# Designing a minibinder for an AP2 domain-containing protein

The target is an AP2 domain-containing protein from an unclassified Sarcina.

Target sequence, possibly a single domain of the protein: MTAKELQKYFKDHLVPSRLYNMKGGHHKNRICLGWDKNRQEWEVYYSEGKAKIGLMQFDNESEACQRMKEEVSTVMELIYGLKIVS

Starting minibinder sequence: QSLRDVKRRVIRIARMLLEAGKLSPNLEREIRELIRETETAPARLEAVKKLVMKLMPFVARVVNDVSPESRRRIIRAYQRAYRIFKRLEAQ

Predicted starting complex, target first:
């Protein structure tokens, strides 16, 4: 699974765009997928301003995307009571 | 139901996460920091909102690695705390 495929998955399931970001960086309150150029690693984290909370690092895009998908799907359940099925 | 009640619920849920499974040292440290931050935060909307929202990704992270029974219990606890907070926020 690639980041592009994951973004399509979120759009197809009507996941509110404010819950996530596919391009890393710093955001007020979003679950983020990013690429660390210096370490050559994929990152999954919750962005709270400049803080990266719960940072996880992955050697490959597919593992990072799968984890991102699982966590965003869980957030949909926590906040909206909705279960997303693939 | 009050903002202090929401703070107590955030702490209880964070402790459920610490007890539910084997956590990485970094994740455990971050969750314990959230507990300390929640204990010292004022019972005001903006402060409590930040704590509820910071807890959310820890719940999402941990419940994917625990038993289905623990997952259901933790998710329901978070949903109740979130609902109480949103009700207070709307006042």
């Amino acid at each position: 699974m690639t980041a592009k495929e994951l973004q399509k998955y979120f759009k197809d399931h009507l996941v509110p765009s404010r819950l996530y970001n596919m391009k890393g960086g710093h955001h007020k309150n979003r679950i983020c997928l990013g690429w660390d150029k210096n370490r050559q690693e994929w990152e999954v984290y919750y962005s709270e301003g400049k803080a990266k909370i719960g940072l996880m690092q992955f050697d490959n895009e597919s593992e990072a995307c799968q984890r991102m998908k699982e966590e965003v799907s869980t957030v949909m359940e926590l906040i909206y009571g909705l279960k997303i099925v693939s | 139901q009050s903002l202090r009640d929401v703070k107590r619920r955030v702490i209880r849920i964070a402790r459920m996460l610490l007890e539910a499974g084997k956590l990485s040292p970094n994740l455990e440290r971050e969750i314990r920091e959230l507990i300390r931050e929640t204990e010292t935060a004022p019972a005001r909307l903006e402060a409590v909102k930040k704590l509820v929202m910071k807890l959310m990704p820890f719940v999402a992270r941990v419940v994917n690695d625990v038993s289905p029974e623990s997952r259901r219990r933790i998710i329901r606890a978070y949903q109740r705390a979130y609902r109480i907070f949103k009700r207070l926020e709307a006042q």

No binding experiment underlies this account: the structures and outcomes are all predictions.

## Mutant 1: A60R and R71E

With A60R and R71E, the starting design becomes far less likely to bind, by the model. Binder Ala60 originally rests against target Glu71 and Thr74, while binder Arg71 forms a salt bridge with target Glu77. The mutant cannot be placed reliably on the target, so crowding at position 60 and repulsion from the reversed charge are only possible explanations. The starting sequence remains the working design.

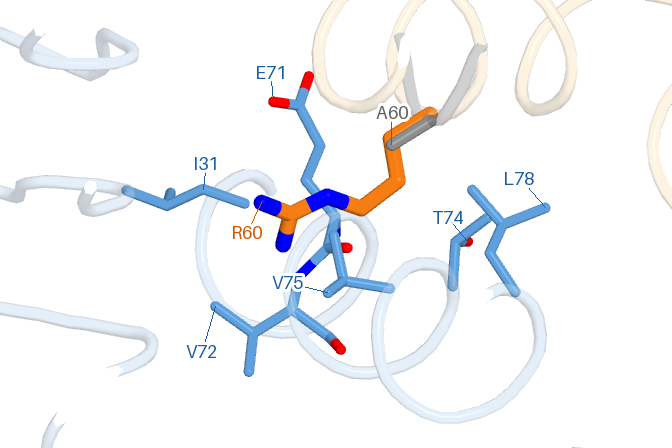
A60R is overlaid on the earlier pose, with the old side chain gray, the new one orange, and target residues including Glu71, Thr74 and Val75 blue. These views use one predicted model apiece and draw its polar contacts as dashes; a bond that most other predictions lack is treated as absent in the text.

## Mutant 2: A60Y and D65E

The pair A60Y and D65E is computed to be unfavorable and is dropped. Binder Tyr60 keeps alanine's neighbors and also reaches target Ile31 and Val75. However, binder Glu65 fails to maintain aspartate's salt bridge to target Arg67, and binder Lys54 loses its bridge to target Glu48. The bulky ring may shift the helix, or the longer acid may fit poorly.

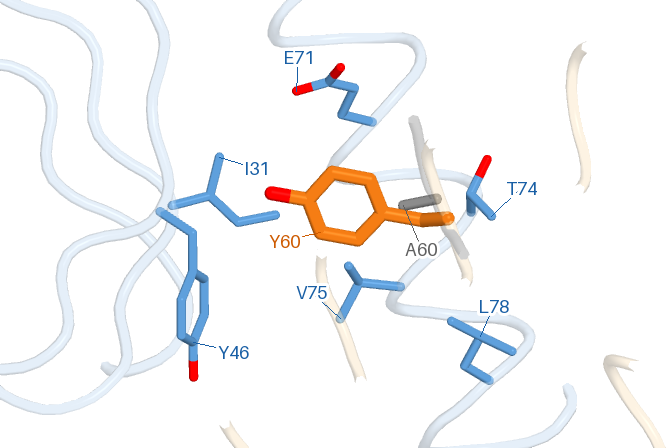
A60Y is shown among target Ile31, Glu71, Thr74 and Val75.

## Mutant 3: K50R and N64Q

By the model, K50R with N64Q makes the design more likely to bind. Binder position 50 only grazes target Glu48, whether lysine or arginine. Binder Gln64 retains asparagine's hydrogen bond to target Thr74, adds one to the backbone of target Glu70, and touches target Arg67. Binder Arg71 also gains a hydrogen bond to target Thr74. Glutamine's extra methylene plausibly supplies useful reach, although neither mutation is tested alone. Both enter the working design.

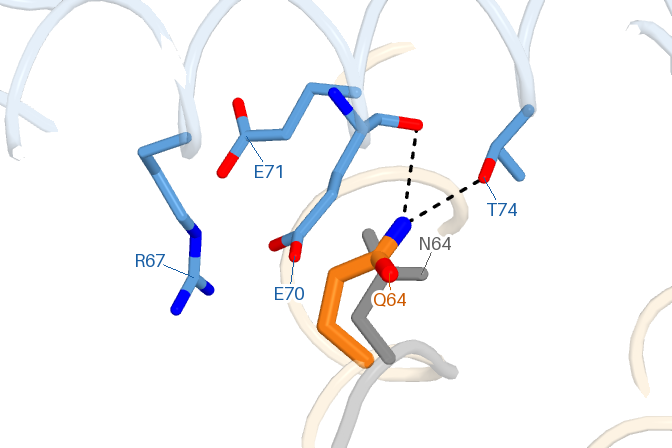
N64Q appears beside target Arg67, Glu70, Glu71 and Thr74.

## Mutant 4: D65L

On its own, D65L is computed to be unfavorable. Leucine branches like aspartate but has no charge, so the salt bridge to target Arg67 disappears and no lasting contact replaces it. Binder Arg61 loses its backbone hydrogen bond to that arginine, and binder Gln64 parts from it too. Asp65 thus appears to steady this stretch of the binder against the target, and it stays.

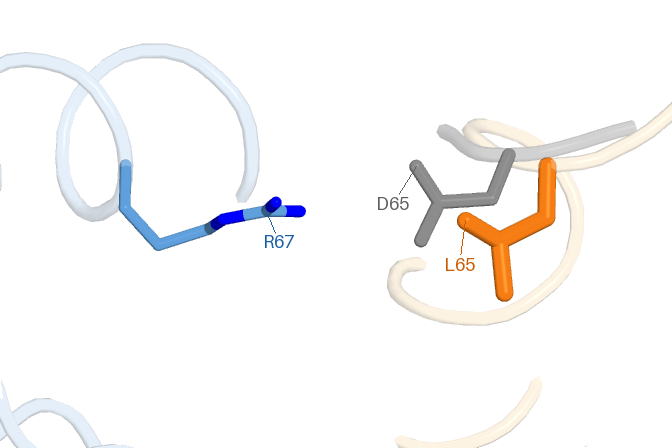
D65L is drawn with target Arg67.

## Mutant 5: A60G, Q79I and Y82E

Combining A60G, Q79I and Y82E gives a mutant far less likely to bind, by the model. No dependable complex emerges, leaving only the old contacts as clues. Glycine removes the methyl group facing target Glu71 and Thr74 and tends to loosen helices. Isoleucine's side chain cannot reproduce glutamine's hydrogen bond to the backbone of target Glu77, and glutamate puts a charge where tyrosine covered target Ile79. Any of these could contribute, and none is kept.

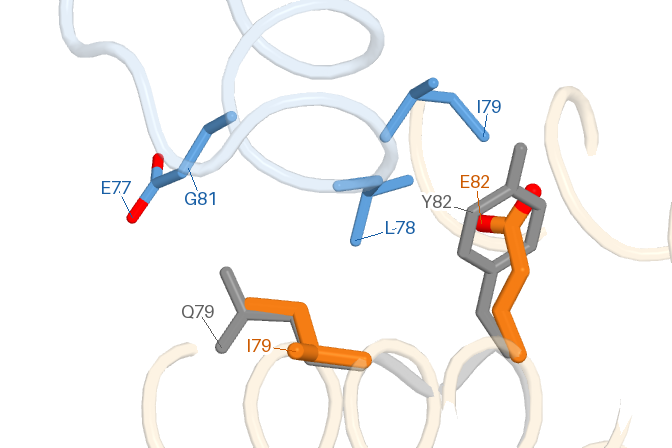
Q79I and Y82E are superimposed on the earlier pose near target Glu77, Leu78 and Ile79.

## Mutant 6: K54M and Q79K

Together, K54M and Q79K are computed to be roughly neutral. Binder Met54 still touches target Glu48, but gives up the salt bridge and the contact with target Ile53. Binder Lys79 stays against target Leu78 without glutamine's hydrogen bond to the target backbone. These polar interactions seem dispensable here, unless the mutations offset each other. The working design is unchanged.

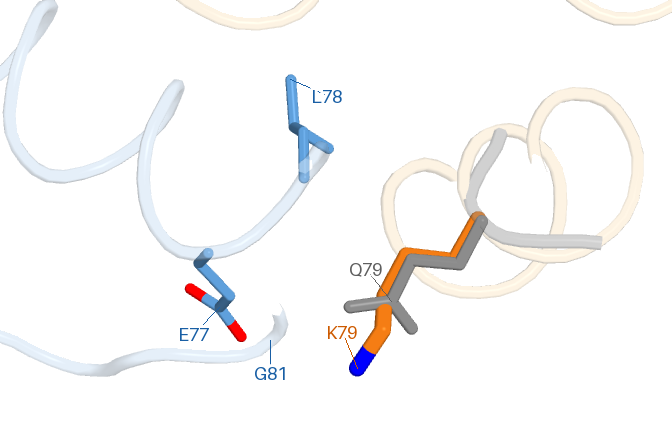
Q79K is shown with target Glu77, Leu78 and Gly81.

## Mutant 7: R50Q, R61F and D65Q

The set R50Q, R61F and D65Q is computed to be strongly unfavorable and is discarded. In the working design, binder Arg61 pairs with target Glu71, hydrogen-bonds to the backbone of target Gly54 and lies against target Met56. Phenylalanine preserves only the methionine contact. Binder Gln65 merely brushes target Arg67, and binder Gln50 has no stable partner. Losing the complementary charges at positions 61 and 65 is a likely cause, though their shares cannot be separated.

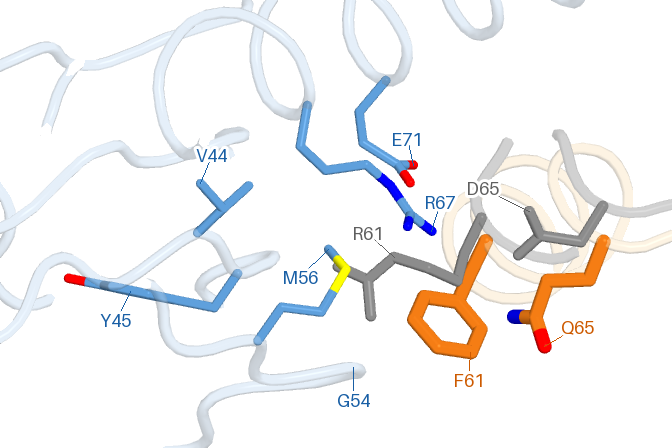
R61F and D65Q appear with target Gly54, Met56, Arg67 and Glu71.

## Mutant 8: R8P, K54R and Y78F

A mutant carrying R8P, K54R and Y78F is more likely to bind, by the model, and becomes the working design. The contacts offer little explanation. Binder Arg54 keeps lysine's salt bridge to target Glu48 and its contact with target Ile53. Binder Phe78 meets target Leu78 as tyrosine did, suggesting that the hydroxyl is unnecessary. Position 8, in the binder's first helix, has no persistent target contact, and this joint result does not show that proline helps there.

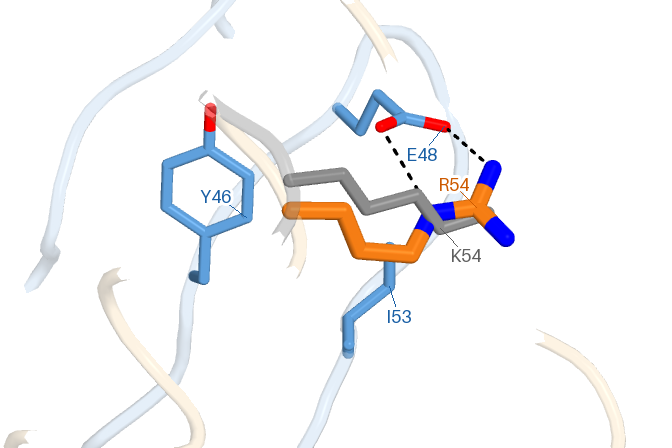
K54R is drawn beside target Tyr46, Glu48 and Ile53.

## Mutant 9: R50K and R54K

Restoring the lysines through R50K and R54K is computed to be unfavorable. Binder Lys50 remains at the fringe of target Glu48, while binder Lys54 keeps the salt bridge but loses touch with target Ile53. Since charge is conserved, arginine's length and broad guanidinium group may suit this edge of the target's strands better. Both arginines are retained.

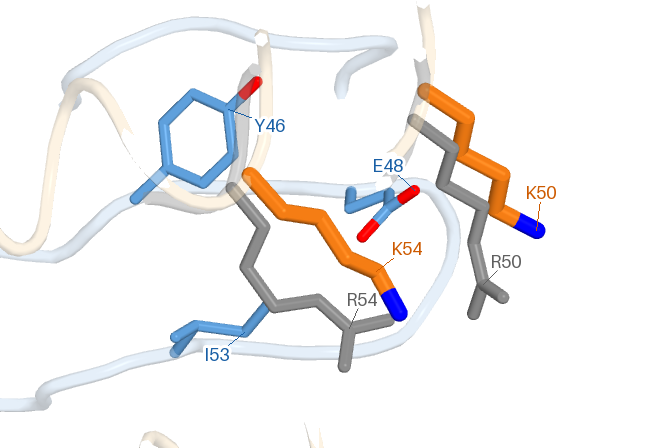
R54K and R50K are shown near target Tyr46, Glu48 and Ile53.

## Mutant 10: R12S

R12S leaves the design about as likely to bind, by the model. Neither arginine nor serine at this site in the binder's first helix engages the target consistently, which fits the lack of effect. The mutation is not carried forward.

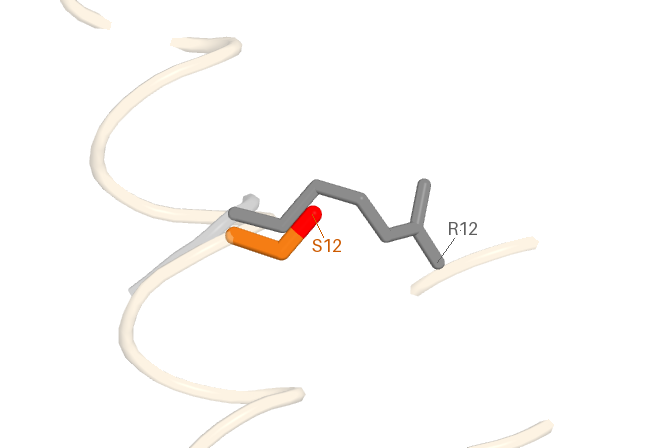
R12S is shown with no target residue near enough to draw.

## Mutant 11: R61M and Q64N

With R61M and Q64N, the model finds the design far less likely to bind. Binder Met61 settles against target Tyr46, Ile53 and Gly54, but lacks arginine's salt bridge to target Glu71 and hydrogen bond to target Gly54. Binder Asn64 touches target Glu70 without glutamine's hydrogen bonds. Nearby, binder Glu30 loses its own bond to Gly54 and approaches the like charge of target Glu48. New hydrogen bonds from binder Asn26 to the target backbone apparently cannot compensate, and the mutant is set aside.

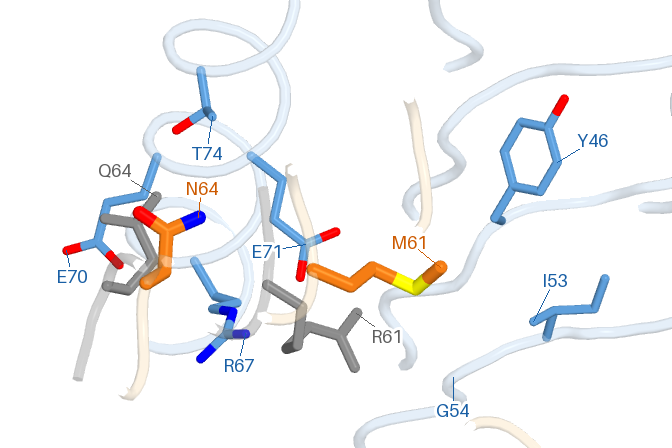
R61M and Q64N appear among target Tyr46, Ile53, Gly54, Glu70, Glu71 and Thr74.

## Mutant 12: A60D

The single mutation A60D is computed to be highly unfavorable, and it yields no trustworthy bound structure. In alanine's place, aspartate would press a carboxylate toward target Glu71, probably adding repulsion and a cost for shedding water. Arginine, tyrosine and glycine here also featured in poorer mutants, though alongside other mutations. A close fit for a small, helix-favoring side chain would be consistent with all of them, and the binder keeps Ala60.

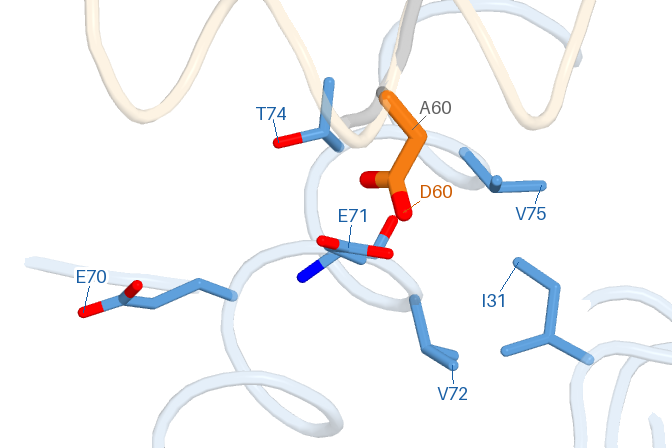
A60D is overlaid on the earlier pose beside target Glu70, Glu71, Thr74 and Val75.

## Mutant 13: Y82F

Y82F is computed to make little difference. Either ring at binder position 82 lies against target Ile79, so this contact seems to rely on nonpolar surface, with little role for the hydroxyl. Tyrosine remains in the working design.

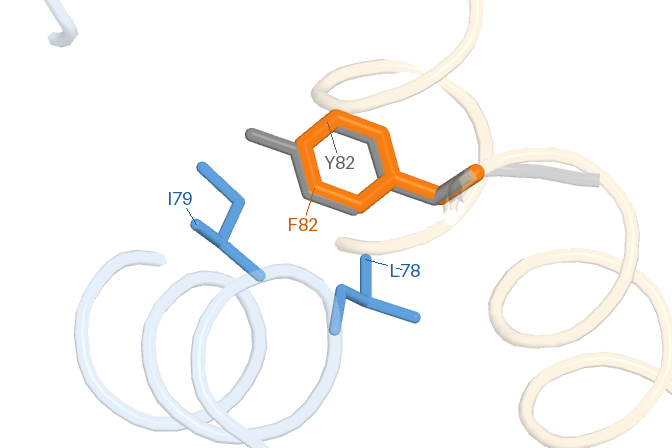
Y82F is drawn with target Leu78 and Ile79.

## Mutant 14: E30L and D65N

Introducing E30L and D65N makes binding less likely, by the model. Binder Glu30 touches target Ile53 and hydrogen-bonds to the backbone of target Gly54, whereas leucine only skims that glycine. Binder Asn65, close to aspartate in size but neutral, loses hold of target Arg67. This echoes D65L and suggests that the charge matters, although E30L may share the cost. Neither mutation is adopted.

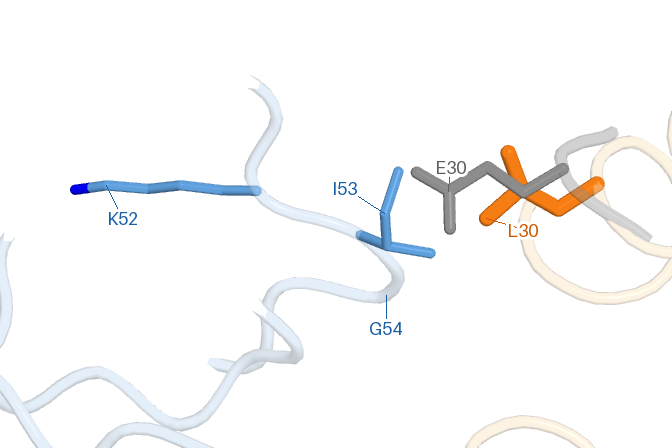
E30L is shown next to target Lys52, Ile53 and Gly54.

## Mutant 15: E30N, R54K and V63Q

E30N, R54K and V63Q together are computed to be very unfavorable. The shorter binder Asn30 still touches target Ile53 but no longer bonds to target Gly54, while binder Lys54 keeps the bridge to target Glu48. Binder Gln63 hydrogen-bonds to target Thr74, which valine scarcely reached, and binder Arg71 loses its bond to the same threonine. The new bond may therefore just displace an existing one. These changes do not clearly explain so large a decline, and the working design stands.

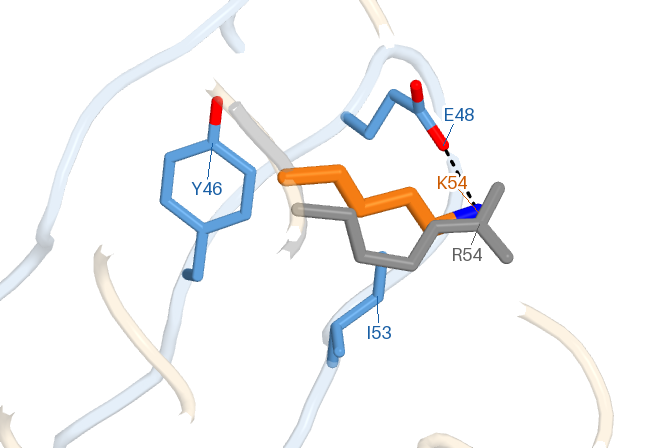
R54K appears with target Tyr46, Glu48 and Ile53.

## Mutant 16: M56F and P57V

The mutant with M56F and P57V is much less likely to bind, by the model, and is not kept. The immediate partners are unchanged: binder Phe56 meets target Val75 and Ile79, and binder Val57 meets target Tyr46. Elsewhere, binder Ala60 separates from target Glu71, binder Ile75 leaves target Glu77, and binder Arg71 loses its bond to target Thr74. The new side chains may wedge the surfaces out of alignment.

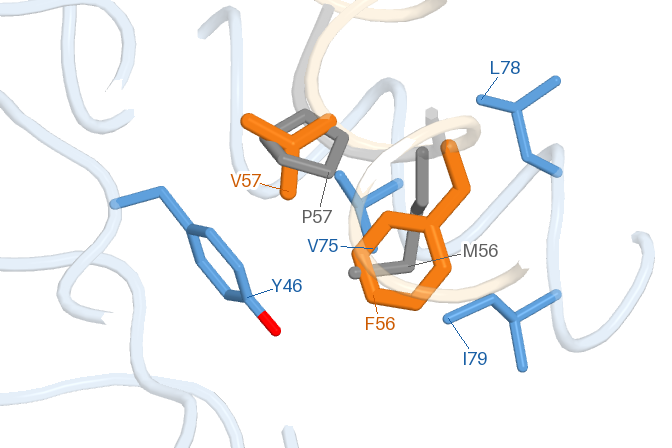
M56F and P57V are drawn among target Tyr46, Val75, Leu78 and Ile79.

## Mutant 17: P57A

P57A is computed to be favorable and joins the working design. Binder Ala57 rests on target Tyr46 just as proline did, so no new contact explains the gain. The benefit may lie within the binder's third helix, since alanine supplies the backbone NH that proline lacks and favors helical structure more than either proline or the β-branched valine.

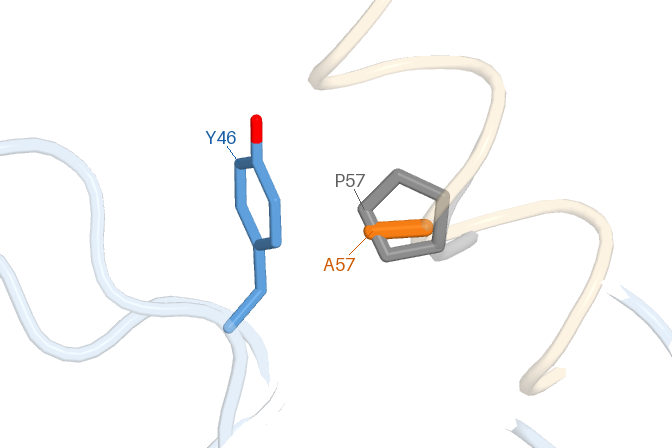
P57A is shown against target Tyr46.

## The final design and what the target favors

The best design overall is mutant 17, which carries R8P, K50R, K54R, P57A, N64Q and Y78F. By the model, it is far more likely to bind than the starting design, and its interface is predicted with confidence.

Final sequence: QSLRDVKPRVIRIARMLLEAGKLSPNLEREIRELIRETETAPARLEAVKRLVMRLMAFVARVVQDVSPESRRRIIRAFQRAYRIFKRLEAQ

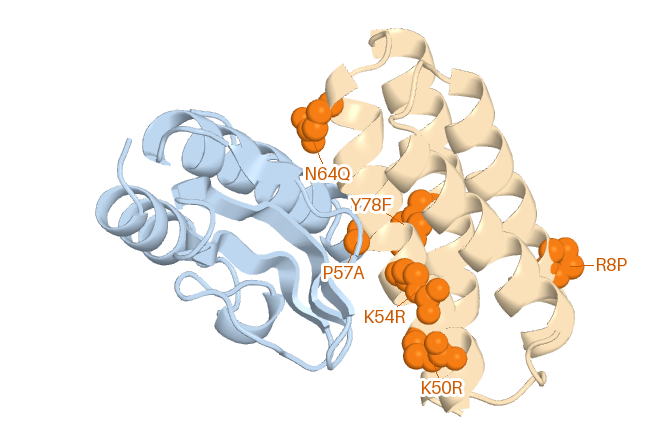
The final complex shows the target in pale blue and the binder in pale orange, with side chains that differ from the start as orange spheres.

The predictions favor a third binder helix that combines small residues at close contacts with well-matched polar ones. Alanine suits position 57 against target Tyr46 and position 60 against target Glu71 and Thr74. Binder Arg61 and Asp65 complement target Glu71 and Arg67, respectively, while binder Gln64 and, from the second helix, Glu30 hydrogen-bond to the target backbone. Arginines at binder positions 50 and 54 are preferred to lysines near target Glu48. Of these preferences, only those at 57, 60 and 65 are isolated by single mutations.

In the modelled complex, binder Met56, Val59, Ile75, Phe78 and Tyr82 cover the nonpolar patch of target Val75, Leu78 and Ile79, and the aromatic rings seem not to need hydroxyls. The predictions argue against charge or bulk at binder position 60, replacing Glu30, Arg61 or Asp65 with neutral residues, and pairing phenylalanine at 56 with valine at 57.